# Side-chain swaps in a minibinder for holo-[acyl-carrier-protein] synthase

The target is holo-[acyl-carrier-protein] synthase from Eubacteriales.

Target sequence: MLAGLCRATAIPATRRATGCSVLALNQRGSAMIEIGTDLVLVSRMEKSLQIPGFAERVFSQPERAYCKTTESFAGIFAAKEAYYKALGTGLQLPLNALTVLHDDRGKPYFDGKRSAKLSISHDGDYAVATVLLLE

Starting minibinder: DDIERVLNAFDAVLEELQEALKAAKSAKQRRRAGRRAARKLRKAAKRLIKETKVTKKGVYFILDTYLWLARHMVGSTLGNN

Predicted structure:
Amino acid sequence: MLAGLCRATAIPATRRATGCSVLALNQRGSAMIEIGTDLVLVSRMEKSLQIPGFAERVFSQPERAYCKTTESFAGIFAAKEAYYKALGTGLQLPLNALTVLHDDRGKPYFDGKRSAKLSISHDGDYAVATVLLLE
Amino acid sequence: DDIERVLNAFDAVLEELQEALKAAKSAKQRRRAGRRAARKLRKAAKRLIKETKVTKKGVYFILDTYLWLARHMVGSTLGNN
């Protein structure tokens, strides 16, 4: 879909990104594509979810309504961490102000963050999320 | 209730940590802010065990999650602890 749009020849910008930085396309000035990835142990999420009130603090109501399994919660938490890693800041409170939604095909995305692309995967005891910030 | 009181007390420490991280200008300052938050969380846990009806085991169970959140707020991916 966008291989040509992600080709990088841009001059590095002064950013405080964590992880790998991919150079931005032309016309974005010094903007760069930023990437964040995160891994969440599902059993850790399971333990945390046993705390009354924890889910409400971390996950928005639409996310809590969507999640049917501990893996789903772990994936959404990983997505939030990956997002903040791409921003270069680490997790920021309140965590429930950032919402992951799913489209009709089940593809996850951040509500109101059109410049952020998100993928979530599950393998064994872990959930993995990757975020690309496109500006 | 008393569990909510524990959560609110720990939330306040993480809010302080977030402000300290916003002001931090180096990785060393971020790690120091994280260590201070961890000390405050543990101190609050000892106080809440005495002040609430939540069991010692229950308070430390919640503490473990909040220490985990604090580490992720510091944002240490590689080598940042």

All structures and binding effects described here are computed estimates, and it would take experiments to confirm them.

## Gly79Asn

Swapping the binder's Gly79 for asparagine is predicted to be neutral. The glycine sits in the tail after helix 3, with no lasting hold on the target, and asparagine only grazes the target's Lys85. The starting sequence remains the working design.

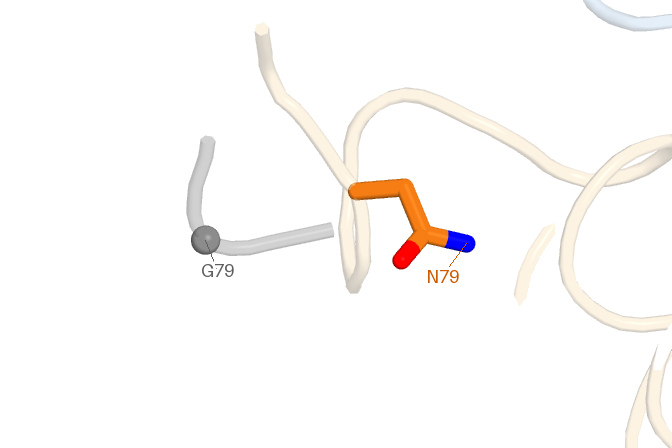
Gly79Asn with the old binder laid onto the new pose, old residue in gray and new in orange; target residues would be blue, but none is close enough to draw. Throughout, dashed lines are the polar contacts of just the one model drawn; the description keeps to bonds found in a majority of the models.

## Gln18Lys

Predicted affinity is lower with Gln18Lys, in binder helix 1. Glutamine lies against Gln92 and Leu93 in a target loop and hydrogen-bonds to the Leu93 backbone. Lysine preserves the hydrogen bond but loses the packing, which suggests that a close fit against this loop matters too. Gln18 stays.

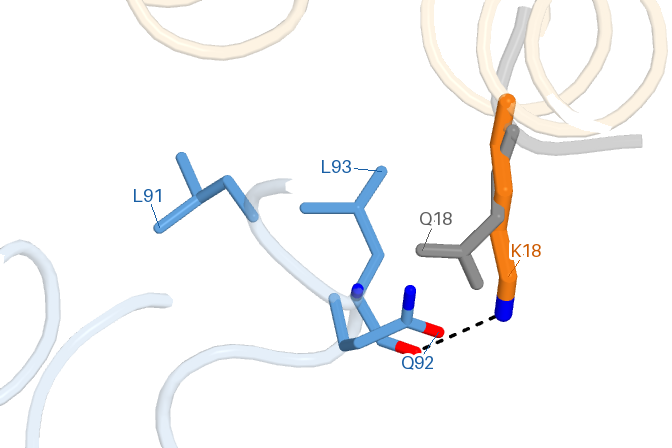
Gln18Lys beside the target's Leu91, Gln92 and Leu93.

## His72Arg

His72Arg, in binder helix 3, is predicted to boost binding. Histidine hydrogen-bonds to the target's Glu81, rests against Glu81 and Leu91, and shares a backbone hydrogen bond with Leu91. Arginine still leans on Glu81, but now forms salt bridges with both Glu81 and the target's Asp38, and hydrogen-bonds to the backbone of neighboring Leu39.

Histidine is usually uncharged, whereas arginine carries a positive group on a long arm, well suited to spanning acidic residues. That pairing probably outweighs the loss of this position's Leu91 contacts and of a hydrogen bond from the binder's Arg30 to the target's Thr89 backbone. Arg72 joins the working design.

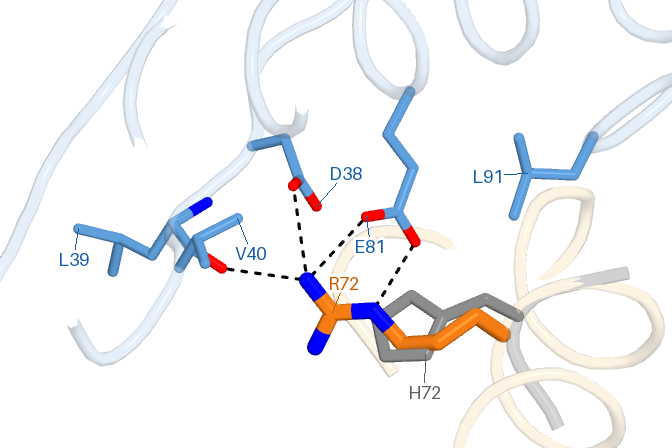
His72Arg with the target's Asp38, Leu39, Val40, Glu81 and Leu91.

## Arg36Lys

Arg36Lys leaves predicted binding about the same. Neither side chain engages the target from this spot on binder helix 2, and the positive charge is conserved, so the interface has little to respond to. The working design keeps Arg36.

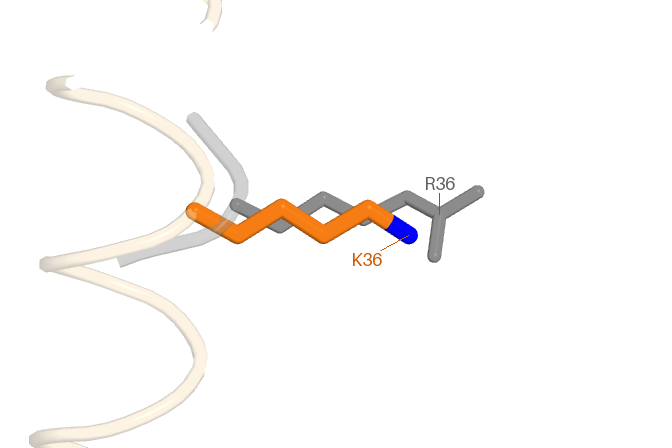
Arg36Lys, with no target residue near enough to draw.

## Thr65Ile

With Thr65Ile in helix 3, the binder is predicted to bind worse. Threonine nestles against the target's Ser48, Ile51 and Phe54, and hydrogen-bonds to Ser48. Isoleucine keeps those neighbors and also reaches the target's Lys47, but it has no hydroxyl to make the bond. The likely lesson is that a mostly greasy site can still need a polar partner, and extra packing may not repay its loss. Thr65 is retained.

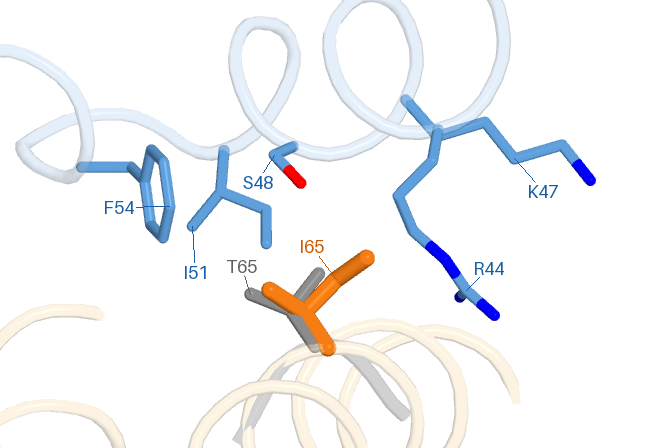
Thr65Ile among the target's Arg44, Lys47, Ser48, Ile51 and Phe54.

## Ala23Lys

The Ala23Lys swap has little effect on predicted affinity. This position in binder helix 1 makes no sustained contact with the target, even with lysine's longer reach. The swap is not carried forward.

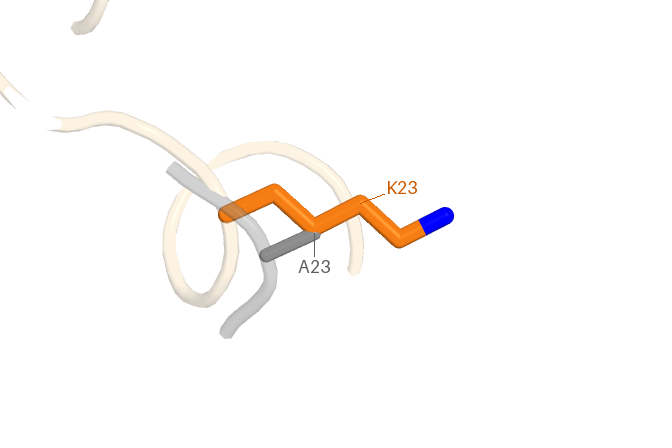
Ala23Lys, with no target residue within drawing range.

## Ser76Asp

Ser76Asp is predicted to be neutral. In the working design, this helix 3 serine sits against the target's Gly90 and hydrogen-bonds to the Leu91 backbone, while aspartate holds no consistent contact. Such a loss might be expected to hurt, so the contacts do not explain the result. Ser76 stays.

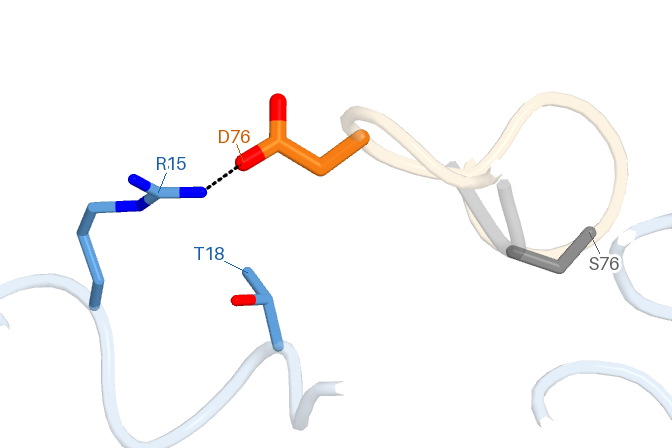
Ser76Asp with the old binder laid onto the new pose, showing the target's Arg15 and Thr18.

## Gly79Asp

Predicted binding is essentially unchanged by Gly79Asp. With Arg72 in place, the glycine in the binder's tail brushes the target's Lys85. Aspartate could in principle pair with that lysine, but it settles on no partner, perhaps because the tail is too mobile. The working design keeps its glycine.

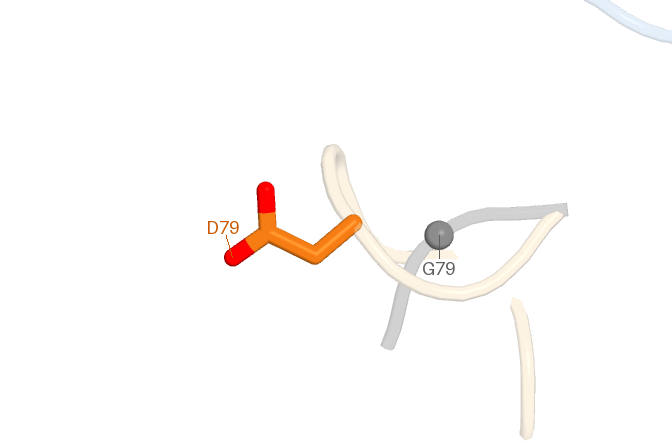
Gly79Asp, with no target residue close enough to show.

## Gly75Arg

Predicted affinity is higher with Gly75Arg, near the end of binder helix 3. Neither residue has a persistent contact with the target, so direct interactions do not account for the gain. The visible change is next door, where the binder's Ser76 now rests against the target's Glu81.

Glycine is a poor helix former and arginine a good one. One plausible reading is that the swap steadies the end of the helix, helping to position Arg72, Met73 and Ser76 on the binder. Arg75 is carried forward alongside Arg72.

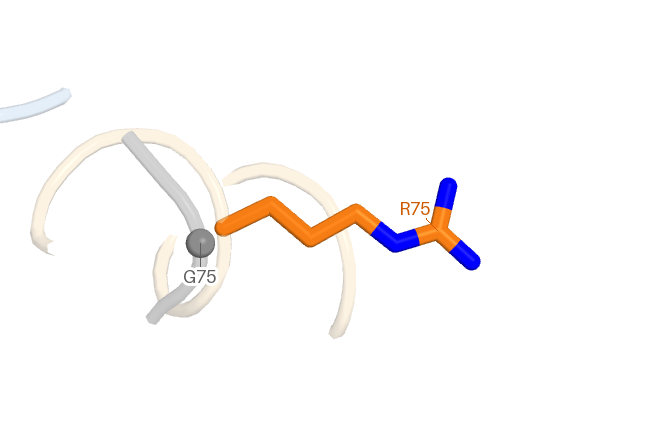
Gly75Arg, with no target residue near enough to be drawn.

## Asn81Asp

Asn81Asp, at the binder's last residue, is predicted to make little difference. Both side chains only skim the target's Lys85, and the added negative charge yields no salt bridge. Nearby opposite charges may offer little when one sits on a loose chain end. Asn81 remains.

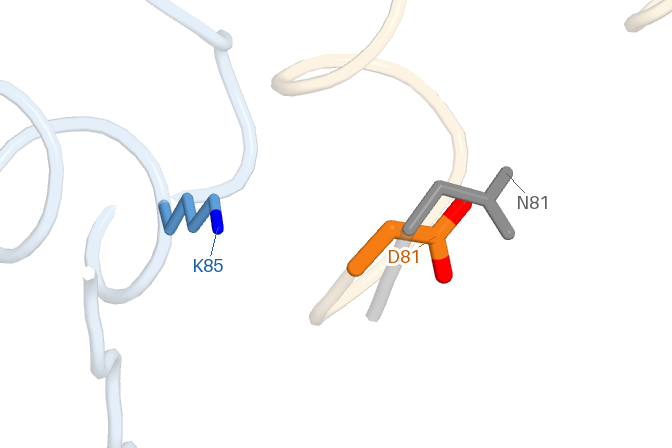
Asn81Asp near the target's Lys85.

## Gln18His

The binder is predicted to bind about as well with Gln18His. Glutamine in the working design lies against the target's Leu93 and hydrogen-bonds to its backbone. Histidine hydrogen-bonds to the target's Gln92 instead, and fits against both Gln92 and Leu93.

Glutamine and histidine each combine a hydrogen bond with packing, whereas lysine, tried on the starting design, offered just the bond. That comparison suggests the snug fit matters more than the exact bonding partner. Gln18 is kept.

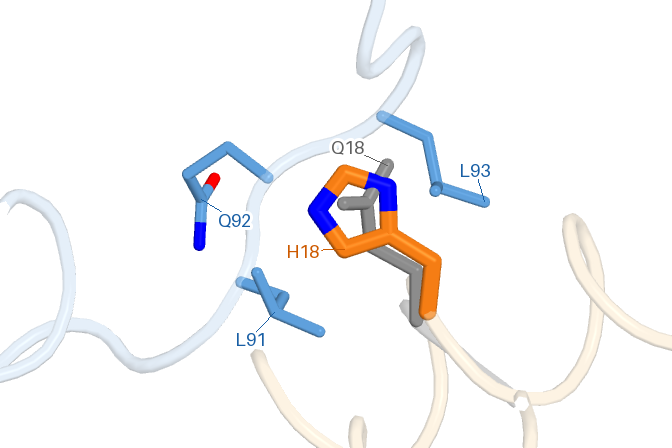
Gln18His alongside the target's Leu91, Gln92 and Leu93.

## Leu14Phe

Leu14Phe, in binder helix 1, is predicted to diminish binding. Leucine has only glancing contact with the target's Leu93, and phenylalanine presses against it more fully. Elsewhere, the binder's Asp64 gains a backbone hydrogen bond to the target's Arg44, but binder Ser76 comes away from the target's Glu81 and Lys85. The larger ring may shift how the helices sit, improving one local contact at the expense of the overall fit. Leu14 stays.

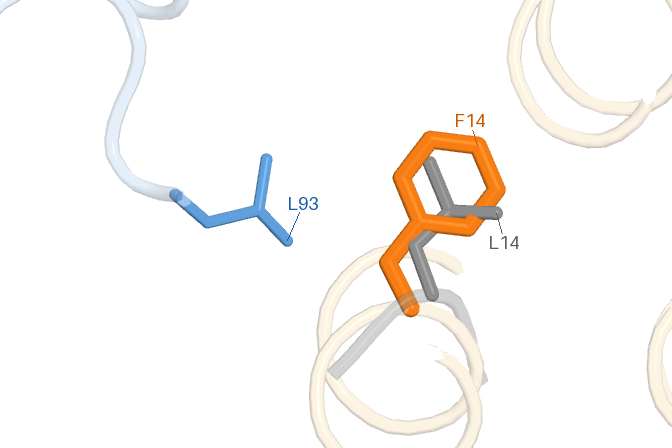
Leu14Phe next to the target's Leu93.

## Asp64Gln

Asp64Gln is predicted to be neutral. The aspartate in binder helix 3 forms a salt bridge with the target's Arg44, which glutamine scarcely contacts. Other changes may compensate: binder Thr65 gains a hydrogen bond to Arg44, and binder Arg71 no longer sits close to that like charge. The binder's Leu7 and Arg72 also pick up packing with the target's Ile51 and Phe77, respectively. The working design retains Asp64.

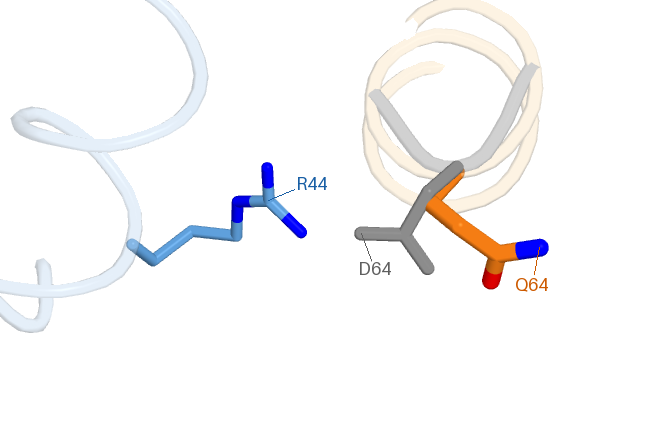
Asp64Gln with the target's Arg44.

## Phe61Arg

Predicted affinity holds steady with Phe61Arg. The phenylalanine in binder helix 3 covers the target's Lys47, Gln50 and Ile51, while arginine makes only light contact with Gln50 and Ile51. The ring's packing therefore seems to contribute less than its extent would suggest. The swap is not adopted.

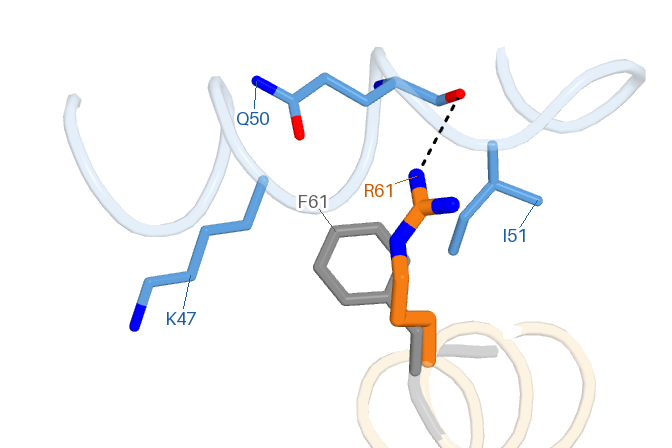
Phe61Arg by the target's Lys47, Gln50 and Ile51.

## Met73Gly

Predicted binding is much weaker with Met73Gly. Methionine extends from binder helix 3 to lie against the target's Leu91 and Leu93, a good match of flexible, nonpolar side chain to greasy loop. Glycine hardly reaches Leu91 and loses Leu93. Binder Ser76 also slips off the target's Glu81, although binder Asp64 gains a backbone hydrogen bond to the target's Arg44.

The swap probably does double damage, removing hydrophobic contact and loosening the helix right beside Arg72. This design cannot separate those effects. Met73 stays.

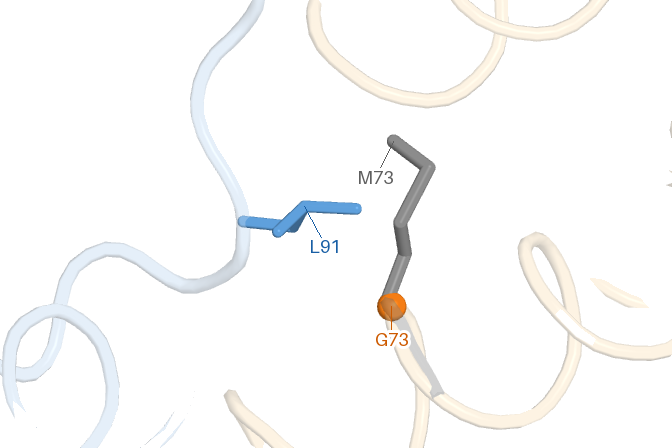
Met73Gly with the old binder laid onto the new pose, showing the target's Leu91.

## Arg71Phe

Arg71Phe is predicted neither to boost nor to diminish binding. The arginine in binder helix 3 lies near the target's Arg44, a potentially repulsive pairing. Phenylalanine removes the charge but finds no contact of its own. The repulsion may have been mild to begin with, and Arg71 is left in place.

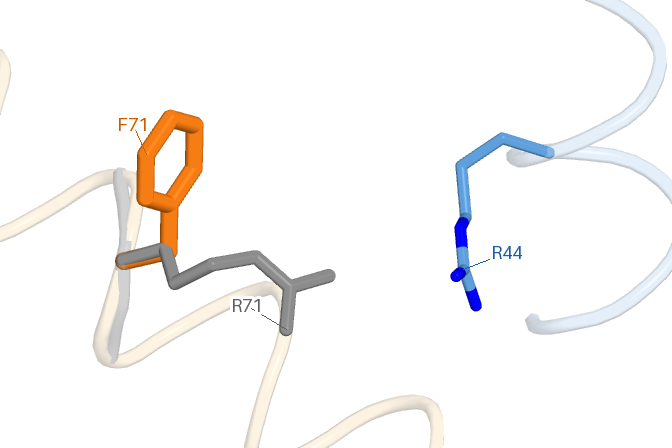
Arg71Phe near the target's Arg44.

## Asn8His

With Asn8His in binder helix 1, predicted binding is about the same. Asparagine hydrogen-bonds to the target's Arg57, whereas histidine only brushes it. The binder's Asp11 gains packing against Arg57, and salt bridges from binder Glu4 and Asp11 already hold that residue, which may make the hydrogen bond dispensable. Asn8 remains.

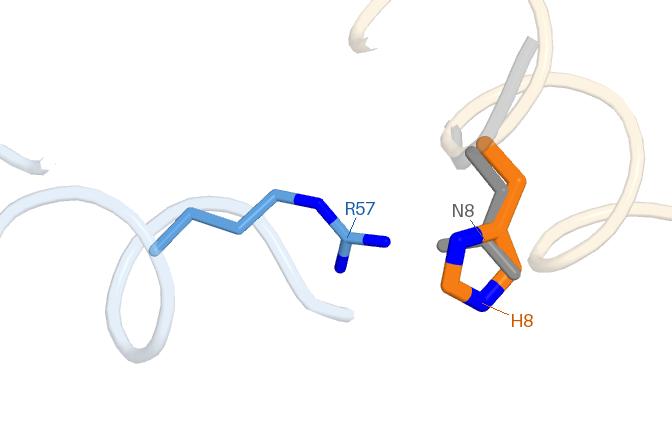
Asn8His beside the target's Arg57.

## Phe61His

Phe61His is predicted to be neutral. Like the binder's phenylalanine, histidine lies against the target's Gln50 and Ile51, but it replaces packing against Lys47 with a hydrogen bond to that residue's backbone. Together with the arginine result, this suggests a position that tolerates quite varied chemistry. Phe61 is retained.

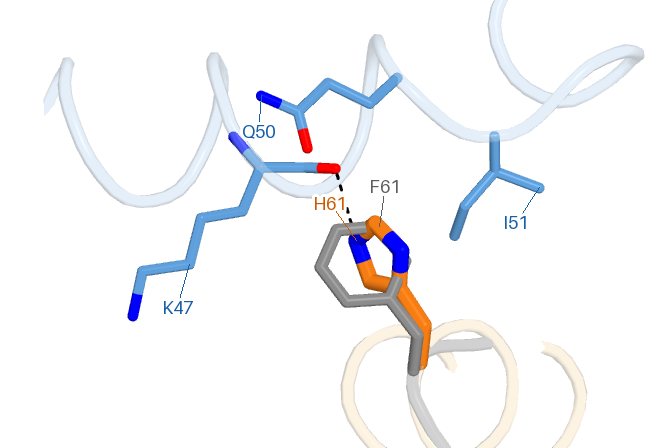
Phe61His with the target's Lys47, Gln50 and Ile51.

## The final design

The best design carries His72Arg/Gly75Arg. It is predicted to bind much better than the starting minibinder, and its interface is modelled with confidence.

Final sequence: DDIERVLNAFDAVLEELQEALKAAKSAKQRRRAGRRAARKLRKAAKRLIKETKVTKKGVYFILDTYLWLARRMVRSTLGNN

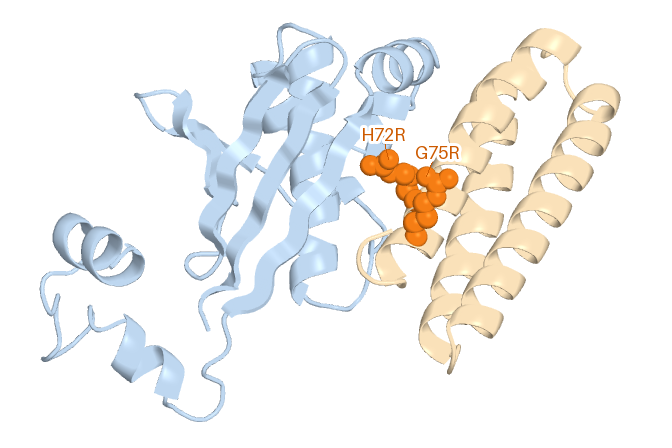
The final complex, with the target in pale blue, the binder in pale orange and the His72Arg/Gly75Arg side chains as orange spheres.

## What this target wants from a binder

The predictions favor an interface carried largely by binder helix 3. Position 72 suits arginine, which spans the target's Asp38 and Glu81. Position 73 suits a substantial nonpolar side chain such as methionine, against the target's Leu91 and Leu93. At 65, threonine supplies both packing and a hydrogen bond to the target's Ser48. Arginine is preferred over glycine at 75, possibly for helix stability. On helix 1, position 18 favors a polar residue that also fits against the target's Leu93, such as glutamine or histidine.

Other modelled contacts were never swapped, so their individual worth is unknown. The binder's Glu4, Leu7 and Asp11 gather around the target's Arg57, binder Ile62 meets the target's Ile51, and binder Trp68 and Leu69 lie against the target's Phe77.

The predictions argue against glycine at binder position 73 above all, and also against isoleucine at 65, lysine at 18 and phenylalanine at 14. The swaps tried at binder positions 8, 23, 36, 61, 64, 71, 76, 79 and 81 barely move predicted affinity. Overall, they favor charge that reaches a well-placed partner and packing that preserves the surrounding fit, rather than added bulk or charge on a loose tail.